Researcher: The target is NADH:ubiquinone oxidoreductase subunit AB1b: MCRKIPSVGVLCRQYGDLPPLTLETIKERVMYVLKLYDKINPEKLQTSSHFMKDLGLDSLDQVEIIMAMEDEFGFEIPDAEAEKLMTPEEIVQYIADKKDVYE

The starting nanobody, numbered sequentially along its chain, is: QVQLQESGGGLVQAGGSLRLSCAASGSISSFKAMGWYRQAPGKQRELVAVIMRGGGAYADSVKGRFTISRDNAKNTVYLQMDSLRPEDTAVYYCNARSGYPRSNQYWGQGTQVTVSS

Structure prediction before any mutation:
């Protein structure tokens, strides 16, 4: 129980655990991370947006995005697999596959 | 806790070269990634180059001019900066990222690079 931060809705495991891992909650978390990335205009961000072709990012940005996803979901994405993930929906599908999420 | 110390910054004429070093207080071989960010006055900090186990990657603005490398025995990452331009003027920060399960970031204090025309 997180008792020392009353003004922030800090949700500990008792009252505010992360949502169940479903396709929808994976998508919500992926989109949340991407909206925080300073080079992405959140109003142009869609699940089908290609990082380079649609959002104007370069290959280094894609690397940084993947590292942020590893941080968010708590597992490592091998570099060879990571380099193929160019849209939010591809990231969502990859995470869902790795975490055995079908719904 | 890992500490990062940058060195090698300074004043250089356009077209010149500098080599930045980032010495870590512990082993760097366990990090998933190490890299260099820069921040020019009035601008946001931007990633310039990163090195991972699979090799290095570079921002388009520096590709072909900058080279990132590491020496695991010395626990040091380098940024060789060639063909410097005035727009490369910035404070350069070293960054290191541990992999899962300890997804921590570590930052150096920064080193100033000034490129005069």
């Amino acid at each position: 129980m997180c008792r020392k931060i009353p003004s922030v809705g800090v949700l500990c495991r008792q009252y505010g655990d992360l949502p169940p891992l479903t396709l929808e909650t994976i998508k919500e978390r992926v989109m949340y991370v991407l909206k925080l990335y300073d080079k992405i205009n959140p109003e142009k961000l869609q699940t089908s947006s290609h990082f380079m072709k649609d959002l104007g990012l370069d290959s280094l940005d894609q690397v940084e995005i993947i590292m942020a996803m590893e941080d968010e979901f708590g597992f490592e994405i091998p570099d060879a697999e990571a380099e193929k993930l160019m849209t939010p929906e591809e990231i969502v599908q990859y995470i869902a596959d790795k975490k055995d999420v079908y719904e | 806790q890992v500490q990062l110390q940058e060195s090698g910054g300074g004043l250089v004429q356009a077209g010149g070269s500098l080599r930045l070093s980032c010495a870590a207080s512990g082993s760097i071989s366990s990090f998933k990634a190490m890299g260099w960010y820069r921040q020019a006055p009035g601008k946001q900090r931007e990633l310039v180059a990163v090195i991972m186990r699979g090799g290095g990657a570079y921002a388009d603005s520096v590709k072909g001019r900058f080279t990132i490398s590491r020496d695991n025995a010395k626990n040091t990452v380098y940024l060789q900066m060639d063909s410097l331009r005035p727009e490369d003027t910035a404070v350069y920060y070293c960054n290191a990222r541990s992999g899962y399960p300890r997804s921590n970031q570590y930052w150096g204090q920064g080193t100033q690079v000034t490129v005069s025309s």

Modeller: All structures and binding outcomes here come from a predictive model and are not measurements.

Researcher: What does Arg97→Tyr in the binder's CDR3 do?

Modeller: Predicted affinity falls. Arg97 rests against the target's Met67 and forms a salt bridge with its Asp71. The tyrosine candidate cannot be placed reliably, so blaming the lost charge is an inference.

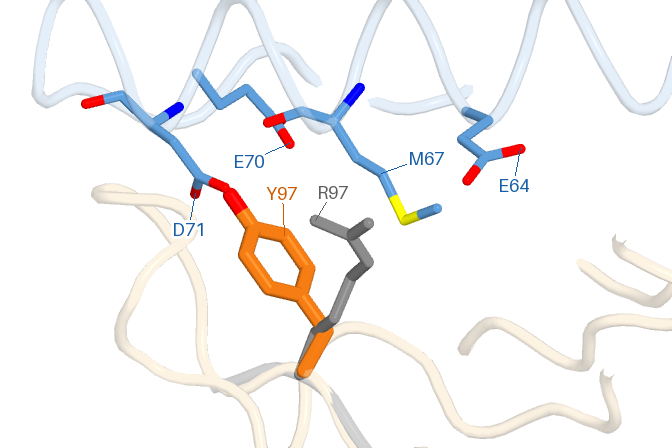
Arg97→Tyr overlaid on the parent's pose near target Met67 and Asp71, with the old side chain gray, the new one orange and target residues blue. Here and below, any dashes link polar atoms that lie close in one sampled model; the text goes by what most predictions agree on, which may be fewer bonds.

Researcher: What about Gly54→Leu in CDR2 with Tyr100→Thr in CDR3?

Modeller: The pair is predicted to be neutral and is not kept. Gly54 only grazes target Asp79, whereas leucine makes a backbone hydrogen bond to it and lies against both Asp79 and Ala80. Threonine gives up Tyr100's packing on target Gly74 and Phe75. The pose also shifts, bringing binder Tyr37 and Trp107 onto target Pro6, so gains may offset losses.

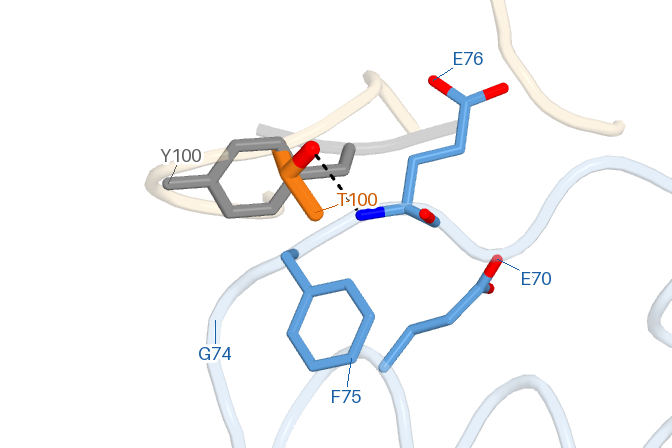
Tyr100→Thr beside target Glu70, Gly74, Phe75 and Glu76.

Researcher: And Tyr100→Arg alone?

Modeller: It is predicted to be tolerated, without gain, so the parent stays. The ring that meets target Gly74 and Phe75 is gone, but arginine's placement is uncertain and contacts cannot explain the result.

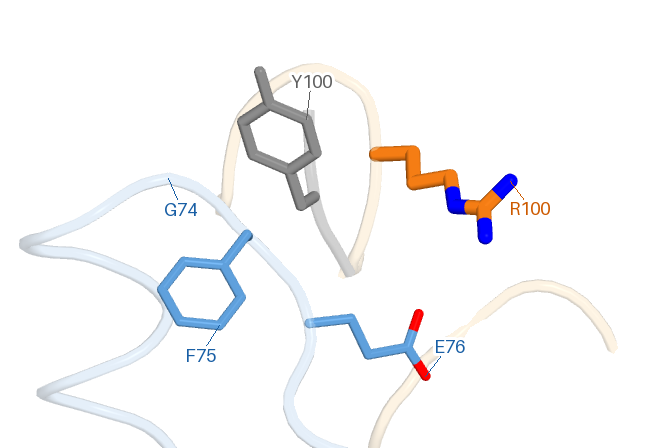
Tyr100→Arg overlaid on the parent's pose near target Gly74, Phe75 and Glu76.

Researcher: How does Ala33→Val in CDR1 fare with Ala57→Tyr in CDR2?

Modeller: The predicted effect is negative. Ala33 lightly brushes target Met67, and Ala57 target Leu60. Larger side chains might crowd the interface, but the candidate has no dependable pose, and neither replacement can be singled out.

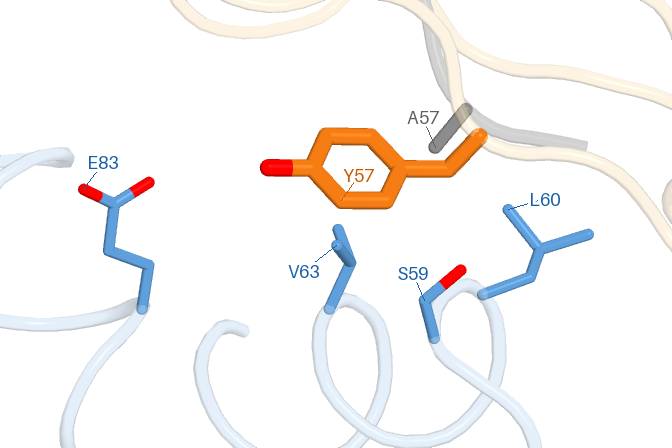
Ala57→Tyr with target Ser59, Leu60, Val63 and Glu83.

Researcher: What about Tyr58→Leu in CDR2 with Tyr100→Phe?

Modeller: Predicted affinity rises, and this candidate becomes the parent. Binder position 58 stays in marginal contact with target Leu60. Phe100 keeps the packing on target Gly74 and Phe75 and extends it to Glu70 and Glu76. Shedding the hydroxyl may let the ring settle closer, though the credit belongs to the pair.

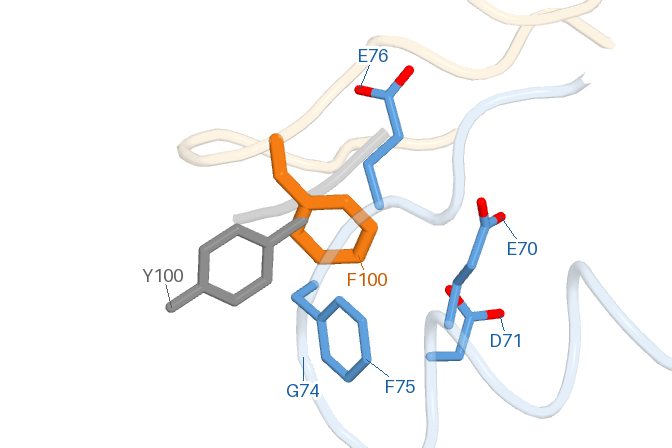
Tyr100→Phe among target Glu70, Asp71, Gly74, Phe75 and Glu76.

Researcher: What does Arg97→Val do to this parent?

Modeller: It is predicted to be strongly deleterious. No reliable pose emerges, but a short, uncharged valine cannot reproduce arginine's salt bridge to target Asp71 and may also fall short of Met67.

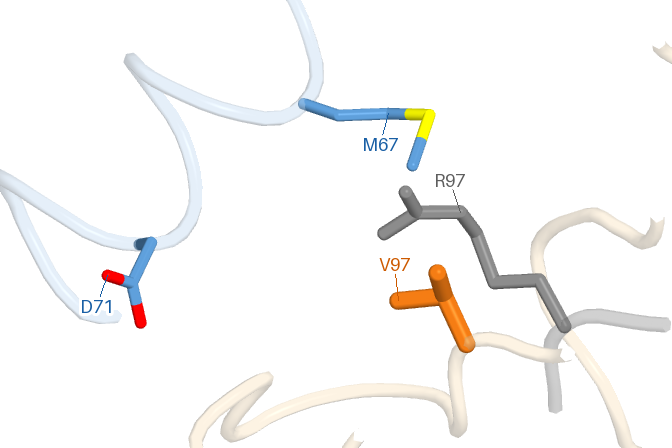
Arg97→Val with target Met67 and Asp71.

Researcher: And Gly56→His in CDR2?

Modeller: That is predicted to be beneficial, and it is carried forward. Neither glycine nor histidine touches the target consistently, so the contacts leave the gain unexplained.

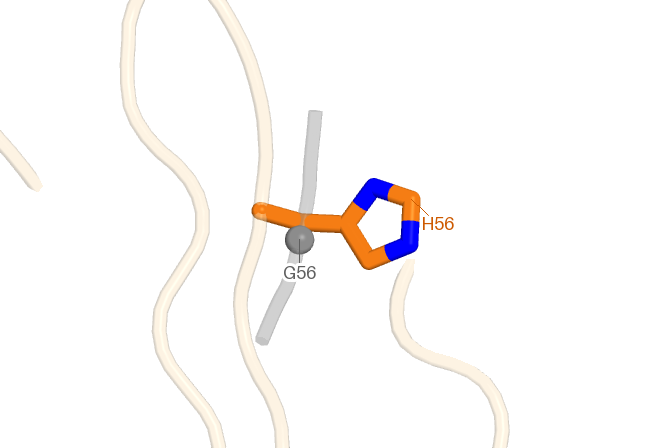
Gly56→His, with no target residue near enough to draw.

Researcher: How about Arg97→Pro?

Modeller: Predicted affinity falls sharply, and the binding geometry is uncertain. Proline lacks the reach and charge that arginine offers target Met67 and Asp71, and it may also distort the loop's backbone.

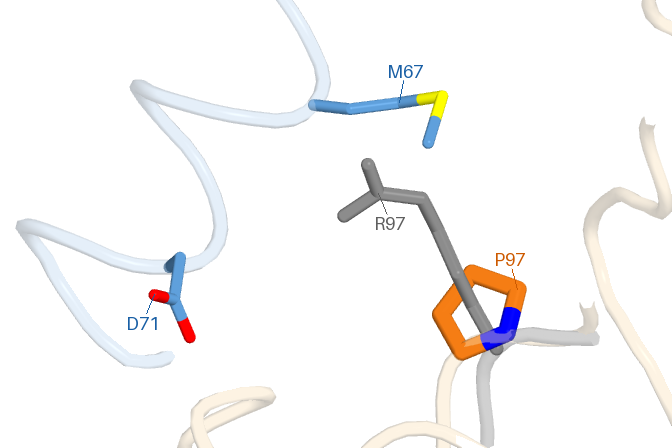
Arg97→Pro with target Met67 and Asp71.

Researcher: What happens with Gly54→Phe?

Modeller: The replacement is predicted to be damaging. In this parent, Gly54 makes a backbone hydrogen bond to target Asp79. A rigid ring may be awkward there, although without a trustworthy pose that remains a guess.

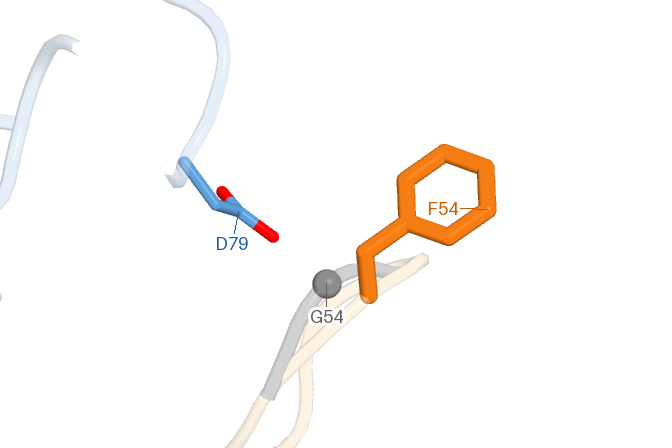
Gly54→Phe beside target Asp79.

Researcher: And Lys32→Arg in CDR1?

Modeller: Predicted affinity rises greatly, giving a new parent. Lysine already forms salt bridges with target Glu70, Glu76 and Asp79 and a hydrogen bond to the backbone of Ile77. Arginine keeps these and adds packing against target Met67. Its broad guanidinium group plausibly suits clustered acids better than lysine's compact tip. Elsewhere, binder Ala33, Val50 and Arg97 gain contact with target Met67, Val63 and Pro6 respectively, while Arg97 loses its bridge to Asp71.

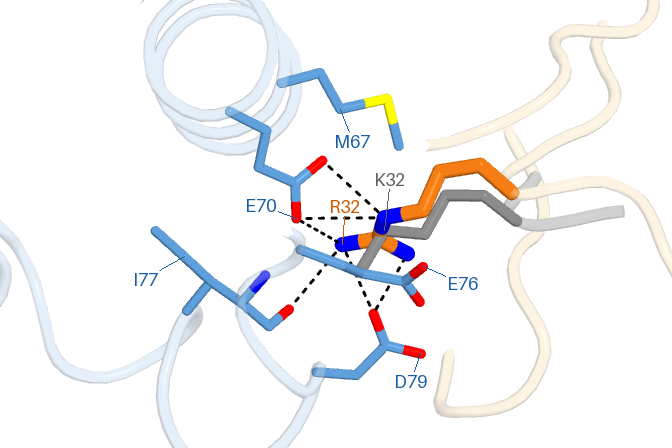
Lys32→Arg among target Met67, Glu70, Glu76, Ile77 and Asp79.

Researcher: What does Met52→Arg in CDR2 do?

Modeller: It is predicted to be advantageous and joins the parent. Methionine only packs, against target Val63, Met67 and Asp79. Arginine retains the latter two contacts, adds salt bridges to target Glu70 and Asp79, and hydrogen-bonds to the Ile77 backbone. Its long stem apparently stands in for methionine while its tip engages the acids. Binder Arg32 trades its bridge to target Asp79 for one to Asp71, and target Met67 now meets binder Val50 instead of Arg32 and Ala33.

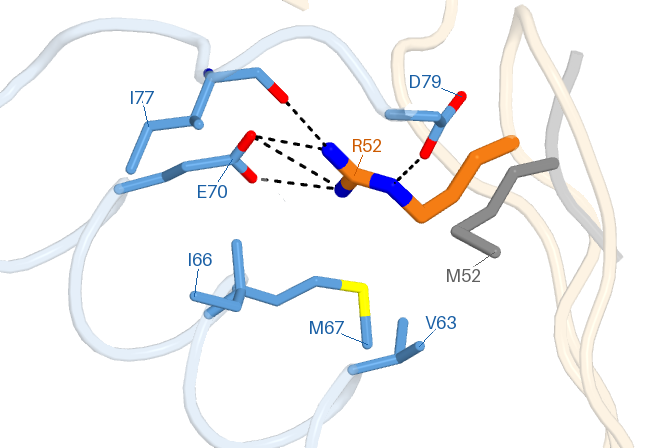
Met52→Arg among target Val63, Met67, Glu70, Ile77 and Asp79.

Researcher: And Arg52→Phe?

Modeller: The predicted effect is strongly negative. Phenylalanine lies against target Val63, Met67 and Asp79, as methionine does, but loses arginine's salt bridges and hydrogen bond. Binder Arg32 switches from target Asp71 back to Asp79. Packing alone seems a poor substitute here.

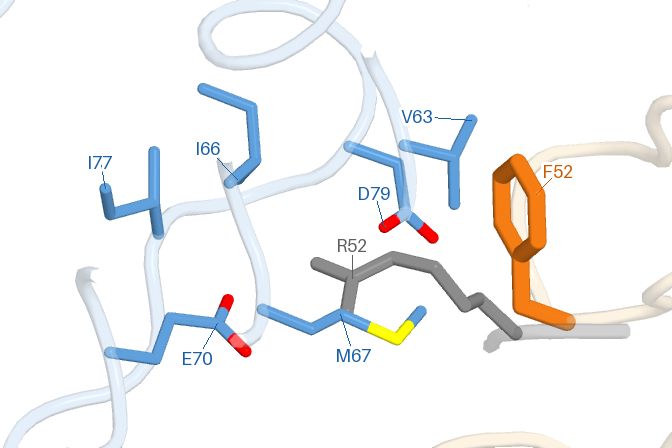
Arg52→Phe among target Val63, Met67, Glu70, Ile77 and Asp79.

Researcher: What about Val50→Trp in CDR2?

Modeller: Predicted affinity falls steeply. Valine fits against a hydrophobic patch of target Leu60, Val63 and Met67, whereas tryptophan keeps only Val63. Binder Arg52, Arg53 and Ala57 also lose their packing on target Met67, Glu76 and Leu60 respectively, suggesting that the large ring wedges the surfaces apart.

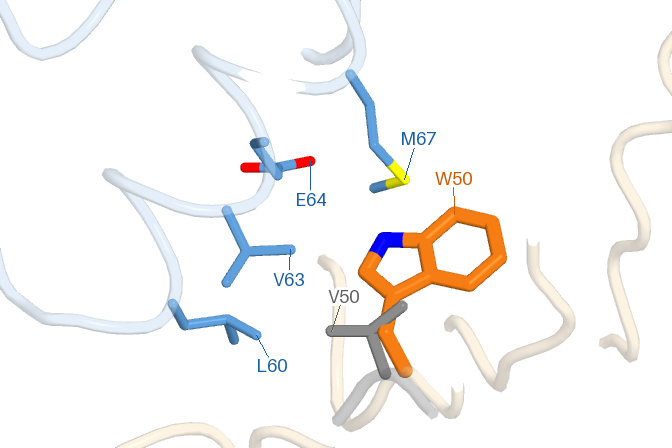
Val50→Trp with target Leu60, Val63, Glu64 and Met67.

Researcher: How does Arg52→Tyr fare?

Modeller: It is predicted to be highly damaging. Tyrosine touches target Val63 and Asp79, but its hydroxyl replaces neither the bridges to Glu70 and Asp79 nor the bond to Ile77. Binder Arg32 also loses its bridge to target Asp71. This again suggests that position 52 benefits from positive charge.

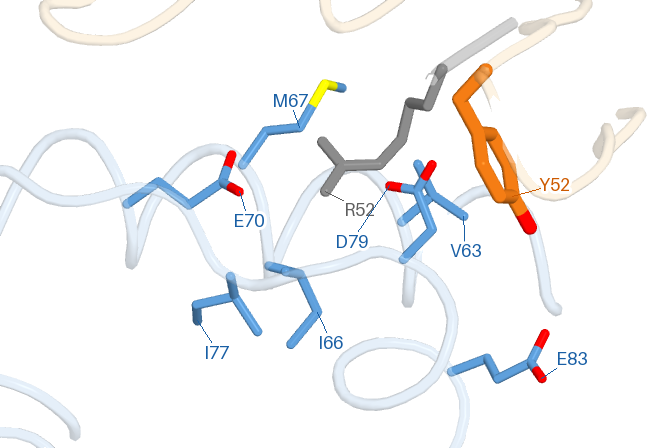
Arg52→Tyr among target Val63, Met67, Glu70, Ile77 and Asp79.

Researcher: And Arg52→Asn together with Arg97→Tyr?

Modeller: The combination is predicted to be severely deleterious. In the parent, Arg52 pairs with target Glu70 and Asp79, and Arg97 is again paired with target Asp71. Removing both charges is a likely cause, but the pose is unresolved and their shares cannot be separated.

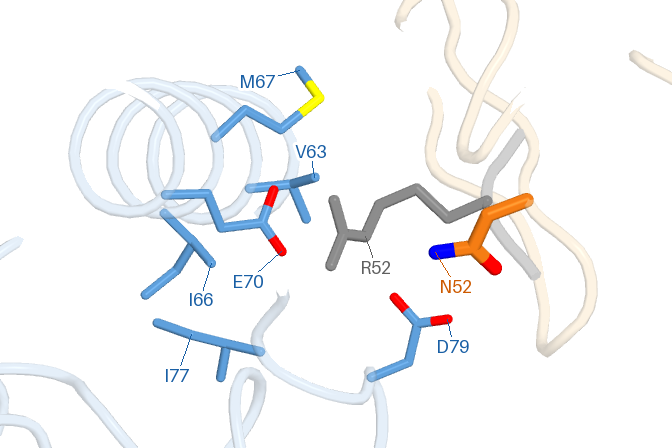
Arg52→Asn overlaid on the parent's pose near target Met67, Glu70, Ile77 and Asp79.

Researcher: What does Gly54→Gln do?

Modeller: Predicted affinity is about unchanged, and the parent stays. Glutamine preserves the backbone hydrogen bond to target Asp79 and adds packing there, but binder Arg52 loses its packing on target Met67 and Asp79. The changes may cancel.

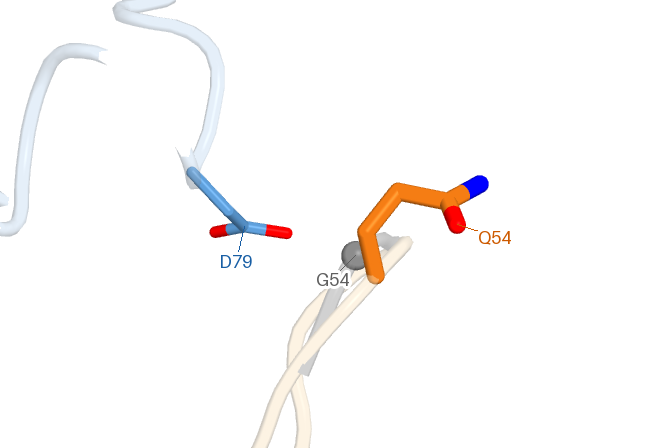
Gly54→Gln beside target Asp79.

Researcher: And Gly55→Phe in CDR2?

Modeller: Its predicted effect is negative. Glycine's backbone hydrogen bond to target Asp79 gives way to ring contacts with Val63 and Asp79, while binder Arg52 and Arg53 stop packing against target Met67 and Glu76. The loop may need glycine's small size or flexibility to sit closely.

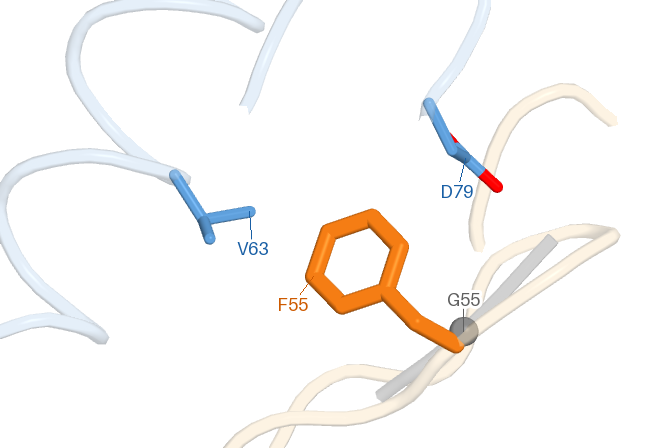
Gly55→Phe with target Val63 and Asp79.

Researcher: Which design is best overall?

Modeller: The one carrying Lys32→Arg, Met52→Arg, Gly56→His, Tyr58→Leu and Tyr100→Phe. Its predicted affinity is far above the starting design's, and its interface is modelled with confidence. Its sequence is: QVQLQESGGGLVQAGGSLRLSCAASGSISSFRAMGWYRQAPGKQRELVAVIRRGGHALADSVKGRFTISRDNAKNTVYLQMDSLRPEDTAVYYCNARSGFPRSNQYWGQGTQVTVSS

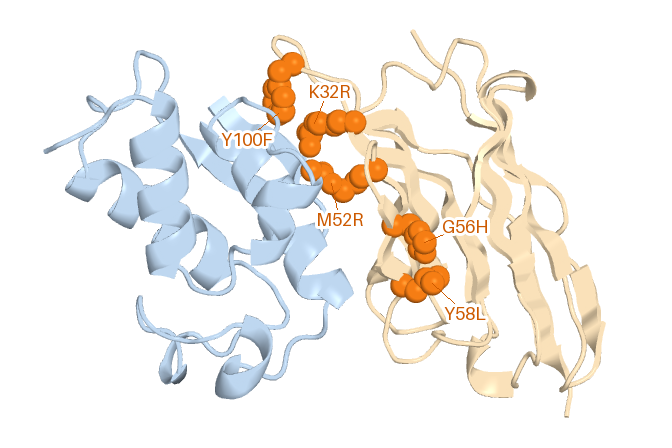
The whole final complex, with the target pale blue, the binder pale orange and side chains that differ from the start as orange spheres.

Researcher: What does this target want from a binder?

Modeller: The predictions favor long, positive side chains facing the target's acidic Glu70, Asp71, Glu76 and Asp79. Arginine is preferred at binder positions 32, 52 and 97, and binder Arg53 adds a bridge to target Glu76.

They also favor modest hydrophobic side chains, binder Leu47, Val50 and Ala57, over the helical patch of target Leu60, Val63 and Met67. Binder Gly54 and Gly55 offer backbone hydrogen bonds to target Asp79, though position 54 also accepts glutamine. Binder position 100 is more permissive, with phenylalanine favored alongside Leu58, and His56 helps for no visible reason.

The changes to avoid, by these predictions, are removing the charge at binder positions 52 or 97 and placing large aromatic rings at 50, 52, 54 or 55.